Designing a minibinder for ribosomal protein bL27

The target is large ribosomal subunit protein bL27 from Phytoplasma australiense.

Target sequence: ASKKGAGSTRNGRDSHSKRLGAKLSDGQIAKAGSIIYRQRGTKIYPGFNVGLGGDDTLFAKISGIIKYESKRGNRKKVSVYPQ

Starting binder sequence: PSLDAEKLKELLKKEDVDAFLKEFKEVAEQYKAQYGPEFEEIFKEQVEIAKNDPDNKKAALEIMAYYVDEFFKELANQ

Modelled complex:
Amino acid sequence: ASKKGAGSTRNGRDSHSKRLGAKLSDGQIAKAGSIIYRQRGTKIYPGFNVGLGGDDTLFAKISGIIKYESKRGNRKKVSVYPQ
Amino acid sequence: PSLDAEKLKELLKKEDVDAFLKEFKEVAEQYKAQYGPEFEEIFKEQVEIAKNDPDNKKAALEIMAYYVDEFFKELANQ
Repeated sequence: ASKKGAGSTRNGRDSHSKRLGAKLSDGQIAKAGSIIYRQRGTKIYPGFNVGLGGDDTLFAKISGIIKYESKRGNRKKVSVYPQ
Repeated sequence: PSLDAEKLKELLKKEDVDAFLKEFKEVAEQYKAQYGPEFEEIFKEQVEIAKNDPDNKKAALEIMAYYVDEFFKELANQ
């Protein structure tokens, strides 16, 4: 049977509809101001030269090379290092 | 410079990104800012996001506010 648009009770909003996740990858070069990671909550923390916006978006404060790092306790952070 | 920074941030609060970019260009020219063109390019990219990408608009405005403060720090050091 075919489904009508609202037959599935997935509310009109899914968390992925905002295109969360990494916008720039480990080892990639970021330009200053580039959005690095979109998230709800701080799954990834800002490291060196990375800013945290009010919606927890991570952005590069300077141009440089992106490095994602894992620490003990499943903490992750992302830094930008000048080239 | 603190009055100019407040004016720029107020335009961001109003989300008037075109007025913001115009005002920034005038301020950078007025002070003969050494890094004016570099900051202008950053702001232009964020203005495009704020206008065309509703999901990233708030982030773009906050990034612009961060760079307003950075601009005046650099200006104080030139």

All structures and effects on binding described here come from a structure prediction model, not from laboratory measurements.

1. What happens with D55→E and N56→R? The binder's loop residue D55 forms a salt bridge with target R19 and a backbone hydrogen bond to target R38. Its neighbour N56, in helix 4, rests against target I35 and hydrogen-bonds to R38. Result: Predicted affinity is about the same, and the starting design remains the current lead. The binder adopts a different pose, in which E55 has no steady contact and R56 meets target G53, G54 and D56. These new contacts may offset the lost ones.

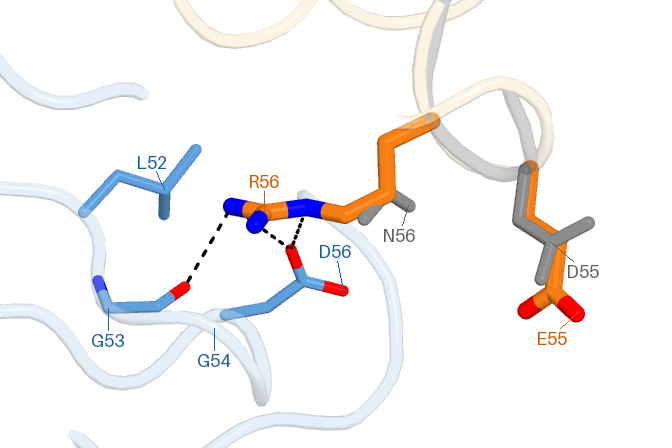
N56→R and D55→E near target G53, G54 and D56, with the old binder laid onto the new pose, old side chains gray, new ones orange and target residues blue. Throughout, dashed lines are the polar contacts of just the one model drawn; some don't hold up in repeat predictions, and the text doesn't count them.

2. How does the binder fare with N56→E and Y67→F, both in helix 4? N56 touches target I35 and R38, while Y67 lies against target A32 and G33 and hydrogen-bonds to the backbone of G33, A60 and K61. Result: Predicted affinity increases, and this design becomes the current lead. E56 forms salt bridges with target K23 and R38, F67 fits against target A32, G33 and K61, and binder I63 now reaches target I35. An acid probably suits this basic patch, and the tyrosine's hydrogen bonds appear dispensable, though neither mutation is tested alone.

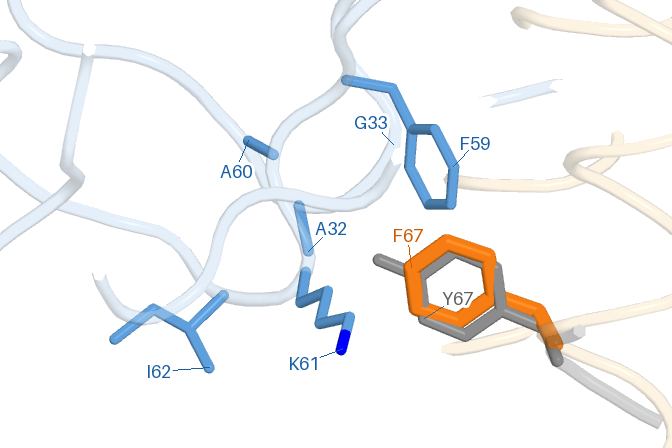
Y67→F among target A32, G33, F59, A60 and K61.

3. What do Q34→K and F67→A do together? Binder Q34 sits in a loop with no steady target contact, and F67 covers target A32, G33 and K61. Result: Predicted affinity decreases sharply, so the current lead stays. The model cannot place the binder with confidence. Losing the aromatic ring is the likelier cause, since alanine covers far less surface, but the loop mutation may contribute.

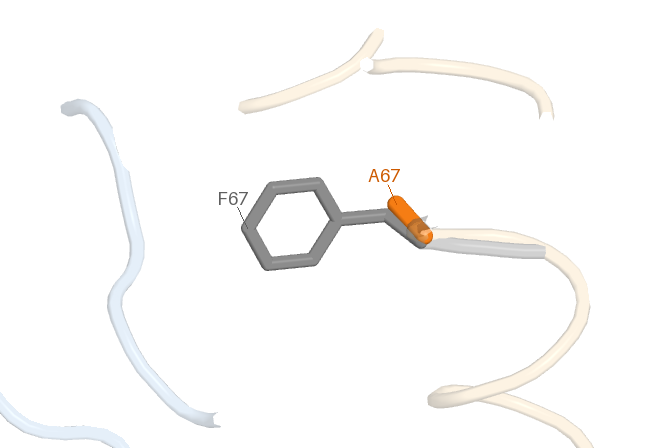
F67→A, with the old binder laid onto the new pose.

4. What is the effect of I42→F alone? This isoleucine in binder helix 3 rests on target A32. Result: There is a large decrease in predicted affinity, and I42 is kept. No reliable pose emerges. Both side chains are hydrophobic, so the likely problem is shape: a rigid ring may not fit against this target loop.

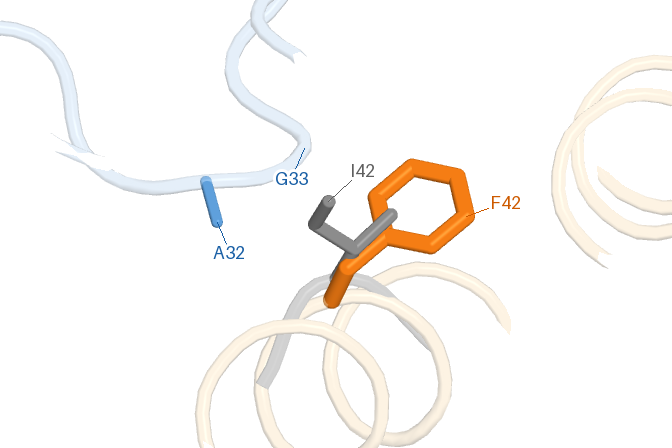
I42→F beside target A32 and G33, with the old binder overlaid on the new pose.

5. What follows from E56→Y? Binder E56 pairs with target K23 and R38 and touches I35. Result: Predicted affinity decreases, and the current lead stands. Y56 lies against target R38 and hydrogen-bonds to it, but the salt bridges are gone. Binder D55, A59 and I63 also lose contacts, while K58 and F67 gain some. A neutral ring seems a poor substitute for negative charge here.

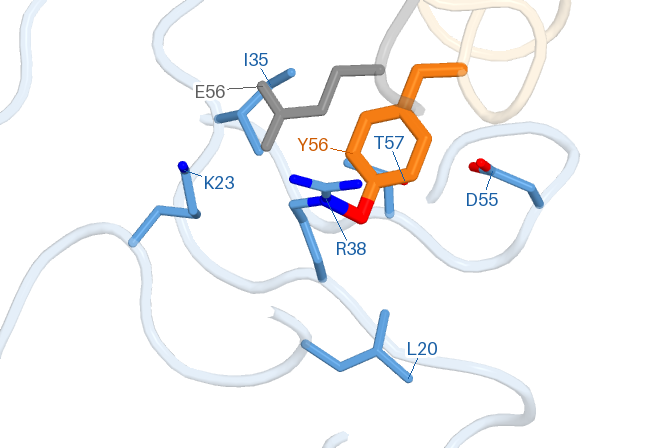
E56→Y near target K23, I35 and R38.

6. How do D55→W and A59→Y affect the design? The backbone of binder D55 hydrogen-bonds to target R38, and A59, in helix 4, sits against target T57. Result: Predicted affinity decreases greatly, and neither mutation is kept. The binder's placement becomes uncertain. Large rings may crowd a closely fitting surface, but their separate effects are unknown.

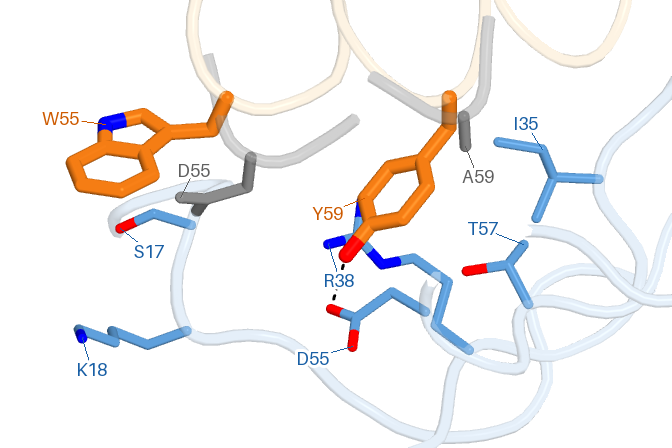
A59→Y and D55→W with target K18, R38, D55 and T57.

7. Does E45→D make a difference? The glutamate, in binder helix 3, only grazes target K31 in the current lead. Result: Predicted affinity increases, making this design the current lead. D45 forms a salt bridge with K31. The charge is unchanged, so the shorter, less flexible side chain probably holds its carboxylate in a better position for the lysine.

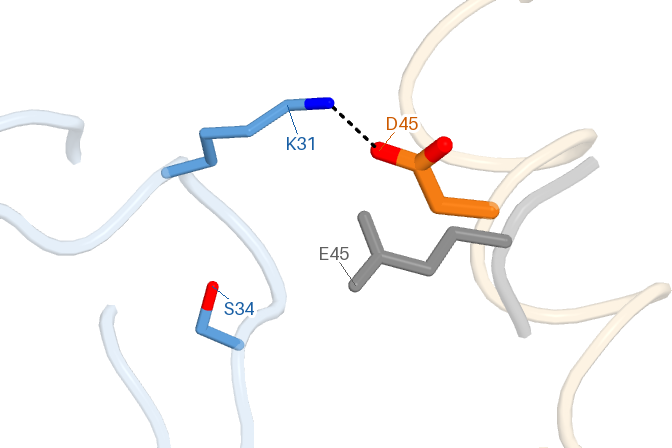
E45→D beside target K31 and S34.

8. What does E56→R do? In the current lead, binder E56 forms a salt bridge with target K23 and leans on I35. Result: The mutation decreases predicted affinity and is dropped. R56 still touches K23 and I35, but puts a positive charge close to target K23 and R38. Replacing attraction with repulsion is the likely cost.

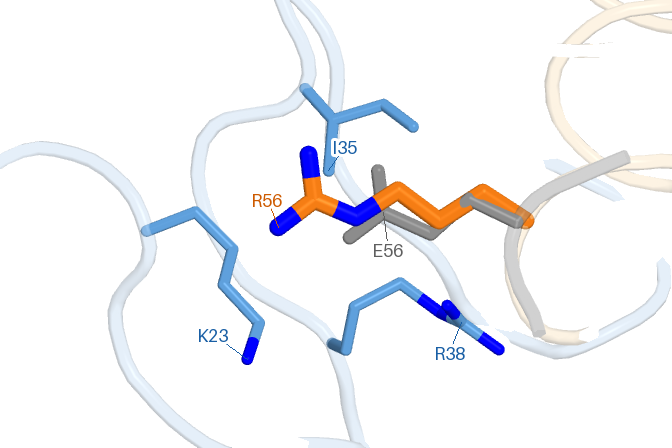
E56→R with target K23, I35 and R38.

9. What comes of Q30→K with Q46→N? Binder Q30, in helix 2, has no steady target contact, while Q46, in helix 3, hydrogen-bonds to the backbone of target G33. Result: Predicted affinity is essentially unchanged, and the current lead stays. K30 finds no lasting partner, N46 keeps the hydrogen bond, and binder E56 gains contact with target R38. Either amide length appears to serve.

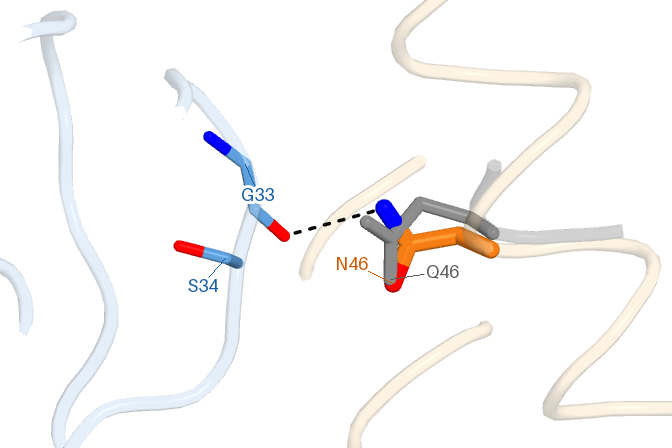
Q46→N beside target G33 and S34.

10. How does the design respond to E6→K and E62→D? Binder E6, in helix 1, makes no lasting contact. E62, in helix 4, hydrogen-bonds to the backbone of target G54 and lies near the like charge of target D55. Result: Predicted affinity holds roughly steady, and neither mutation is carried forward. K6 stays off the interface, and binder D55 and E56 pick up contacts with target K18 and R38, respectively. D62 retains both the hydrogen bond and the acidic neighbour, which may be why little changes.

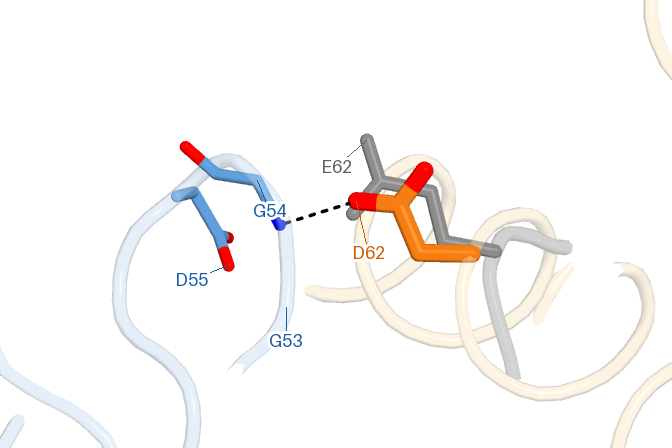
E62→D near target G53, G54 and D55.

11. What happens when Q46→Y accompanies D55→E? Binder Q46 hydrogen-bonds to the backbone of target G33, and binder D55 uses its own backbone to bond to target R38. Result: A steep decrease in predicted affinity leaves the current lead in place. The model settles on no dependable pose. Tyrosine may be too bulky where either amide fits. D55→E appears tolerated in design 1, but with a different partner mutation and pose, so it cannot be cleared.

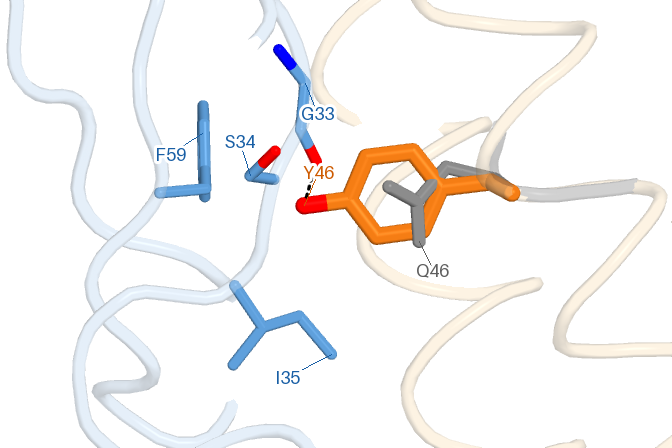
Q46→Y near target G33, S34, I35 and F59, with the old binder laid onto the new pose.

12. What is the combined effect of A19→E, Q30→K and Q46→N? Binder A19 and Q30, both in helix 2, have no steady target contacts, and Q46 bonds to the backbone of target G33. Result: Predicted affinity increases slightly, and all three mutations enter the current lead. N46 preserves the hydrogen bond, while E19 and K30 do not engage the target. Only A19→E separates this from design 9, but the contacts do not explain the small gain.

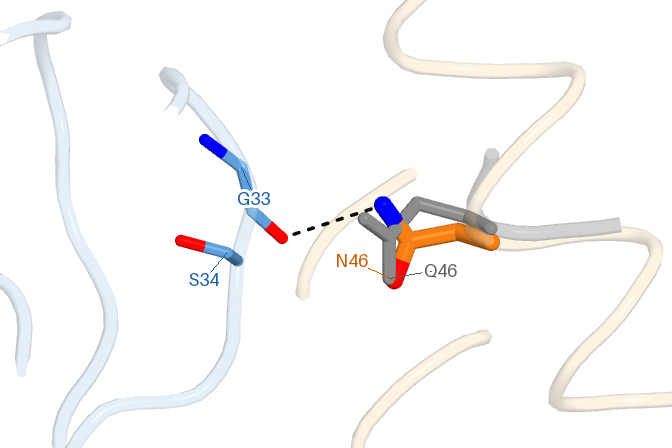
Q46→N with target G33 and S34.

13. How does I63→Y fare? This isoleucine in binder helix 4 nestles against target G33, I35 and F59. Result: Predicted affinity decreases by a wide margin, so I63 stays. The resulting pose is unreliable. Tyrosine is larger and has a polar hydroxyl, and it probably cannot fit this compact hydrophobic site.

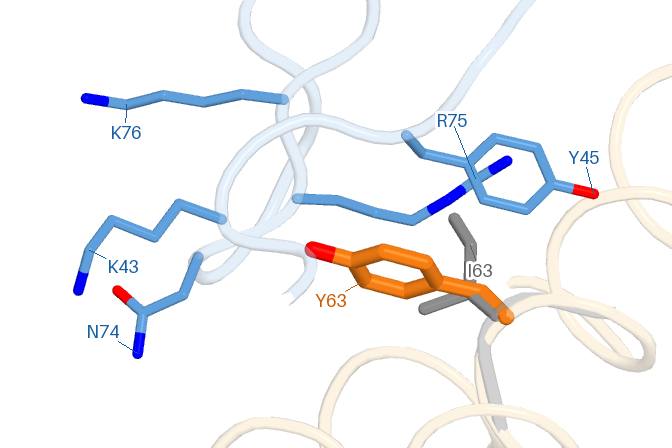
I63→Y with target K43, Y45, N74, R75 and K76, the old binder overlaid on the new pose.

14. What do D45→E, E56→W and E62→H do together? Binder D45 pairs with target K31, E56 pairs with target K23 and touches I35, and E62 bonds to the backbone of target G54. Result: Predicted affinity decreases strongly, and the current lead is retained. E45 keeps the salt bridge and H62 the hydrogen bond. W56 lies across target K23, I35 and R38 without a charge pair. Binder N46 loses its bond to target G33, and I63 loses contact with G33 and I35. The bulky, neutral tryptophan may disturb the fit, though no mutation is isolated here.

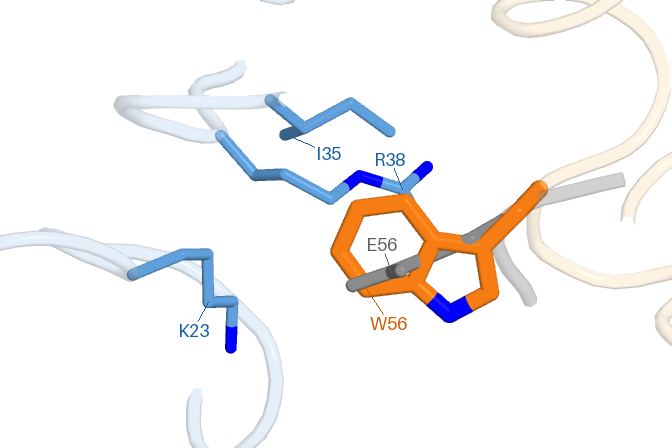
E56→W beside target K23, I35 and R38.

15. What follows from E56→R with A59→E? Binder E56 pairs with target K23 and touches I35, while A59 rests on target T57. Result: Predicted affinity decreases, and both mutations are left behind. R56 again brings positive charge near K23. Binder E59 and D55 each gain a salt bridge with target R38, but E59 also presses against the target's acidic D55. As in design 8, the charge reversal is a likely cost, and the new bridges apparently do not repay it.

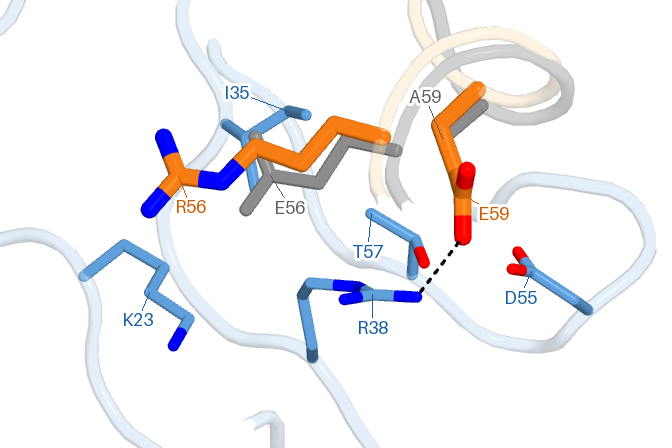
A59→E and E56→R among target K23, I35, R38, D55 and T57.

The best overall is design 12, which carries A19→E, Q30→K, E45→D, Q46→N, N56→E and Y67→F. Its predicted affinity is far higher than that of the starting design, and its interface is modelled with confidence.

Final binder sequence: PSLDAEKLKELLKKEDVDEFLKEFKEVAEKYKAQYGPEFEEIFKDNVEIAKNDPDEKKAALEIMAYFVDEFFKELANQ

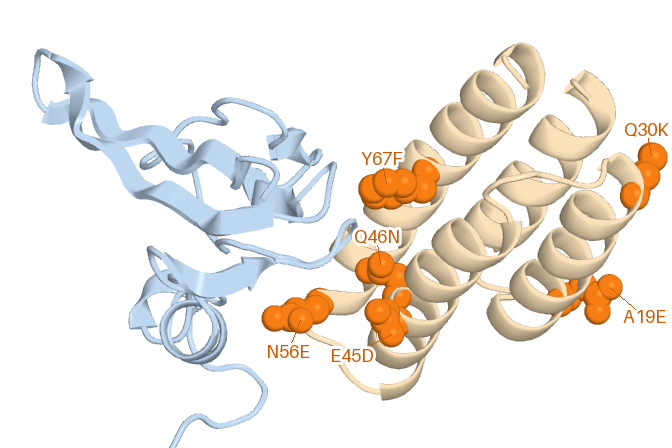
The whole final complex, with the target pale blue, the binder pale orange and side chains that differ from the start as orange spheres.

Against this target, the predictions favor a closely fitted hydrophobic centre on binder helices 3 and 4. Isoleucine suits position 42, against target A32, and position 63, against target G33, I35 and F59. The binder's aromatic Y66 and F67 cover target F59 and K61, although position 66 is never varied, and its small A59 sits on target T57.

Around that centre, they favor acids facing the target's basic residues: aspartate at binder position 45 for K31, supported by binder E41, and glutamate at 56 for K23. Binder D55 adds contacts with target R19 and R38. The target backbone accepts either amide at binder position 46 and either acid at 62.

The predictions argue against a positive charge or a neutral ring at binder position 56, and against rings in place of I42 or I63. With less certainty, because those mutations come in pairs, they also disfavor bulky residues at 46, 55 and 59 and removal of the ring at 67.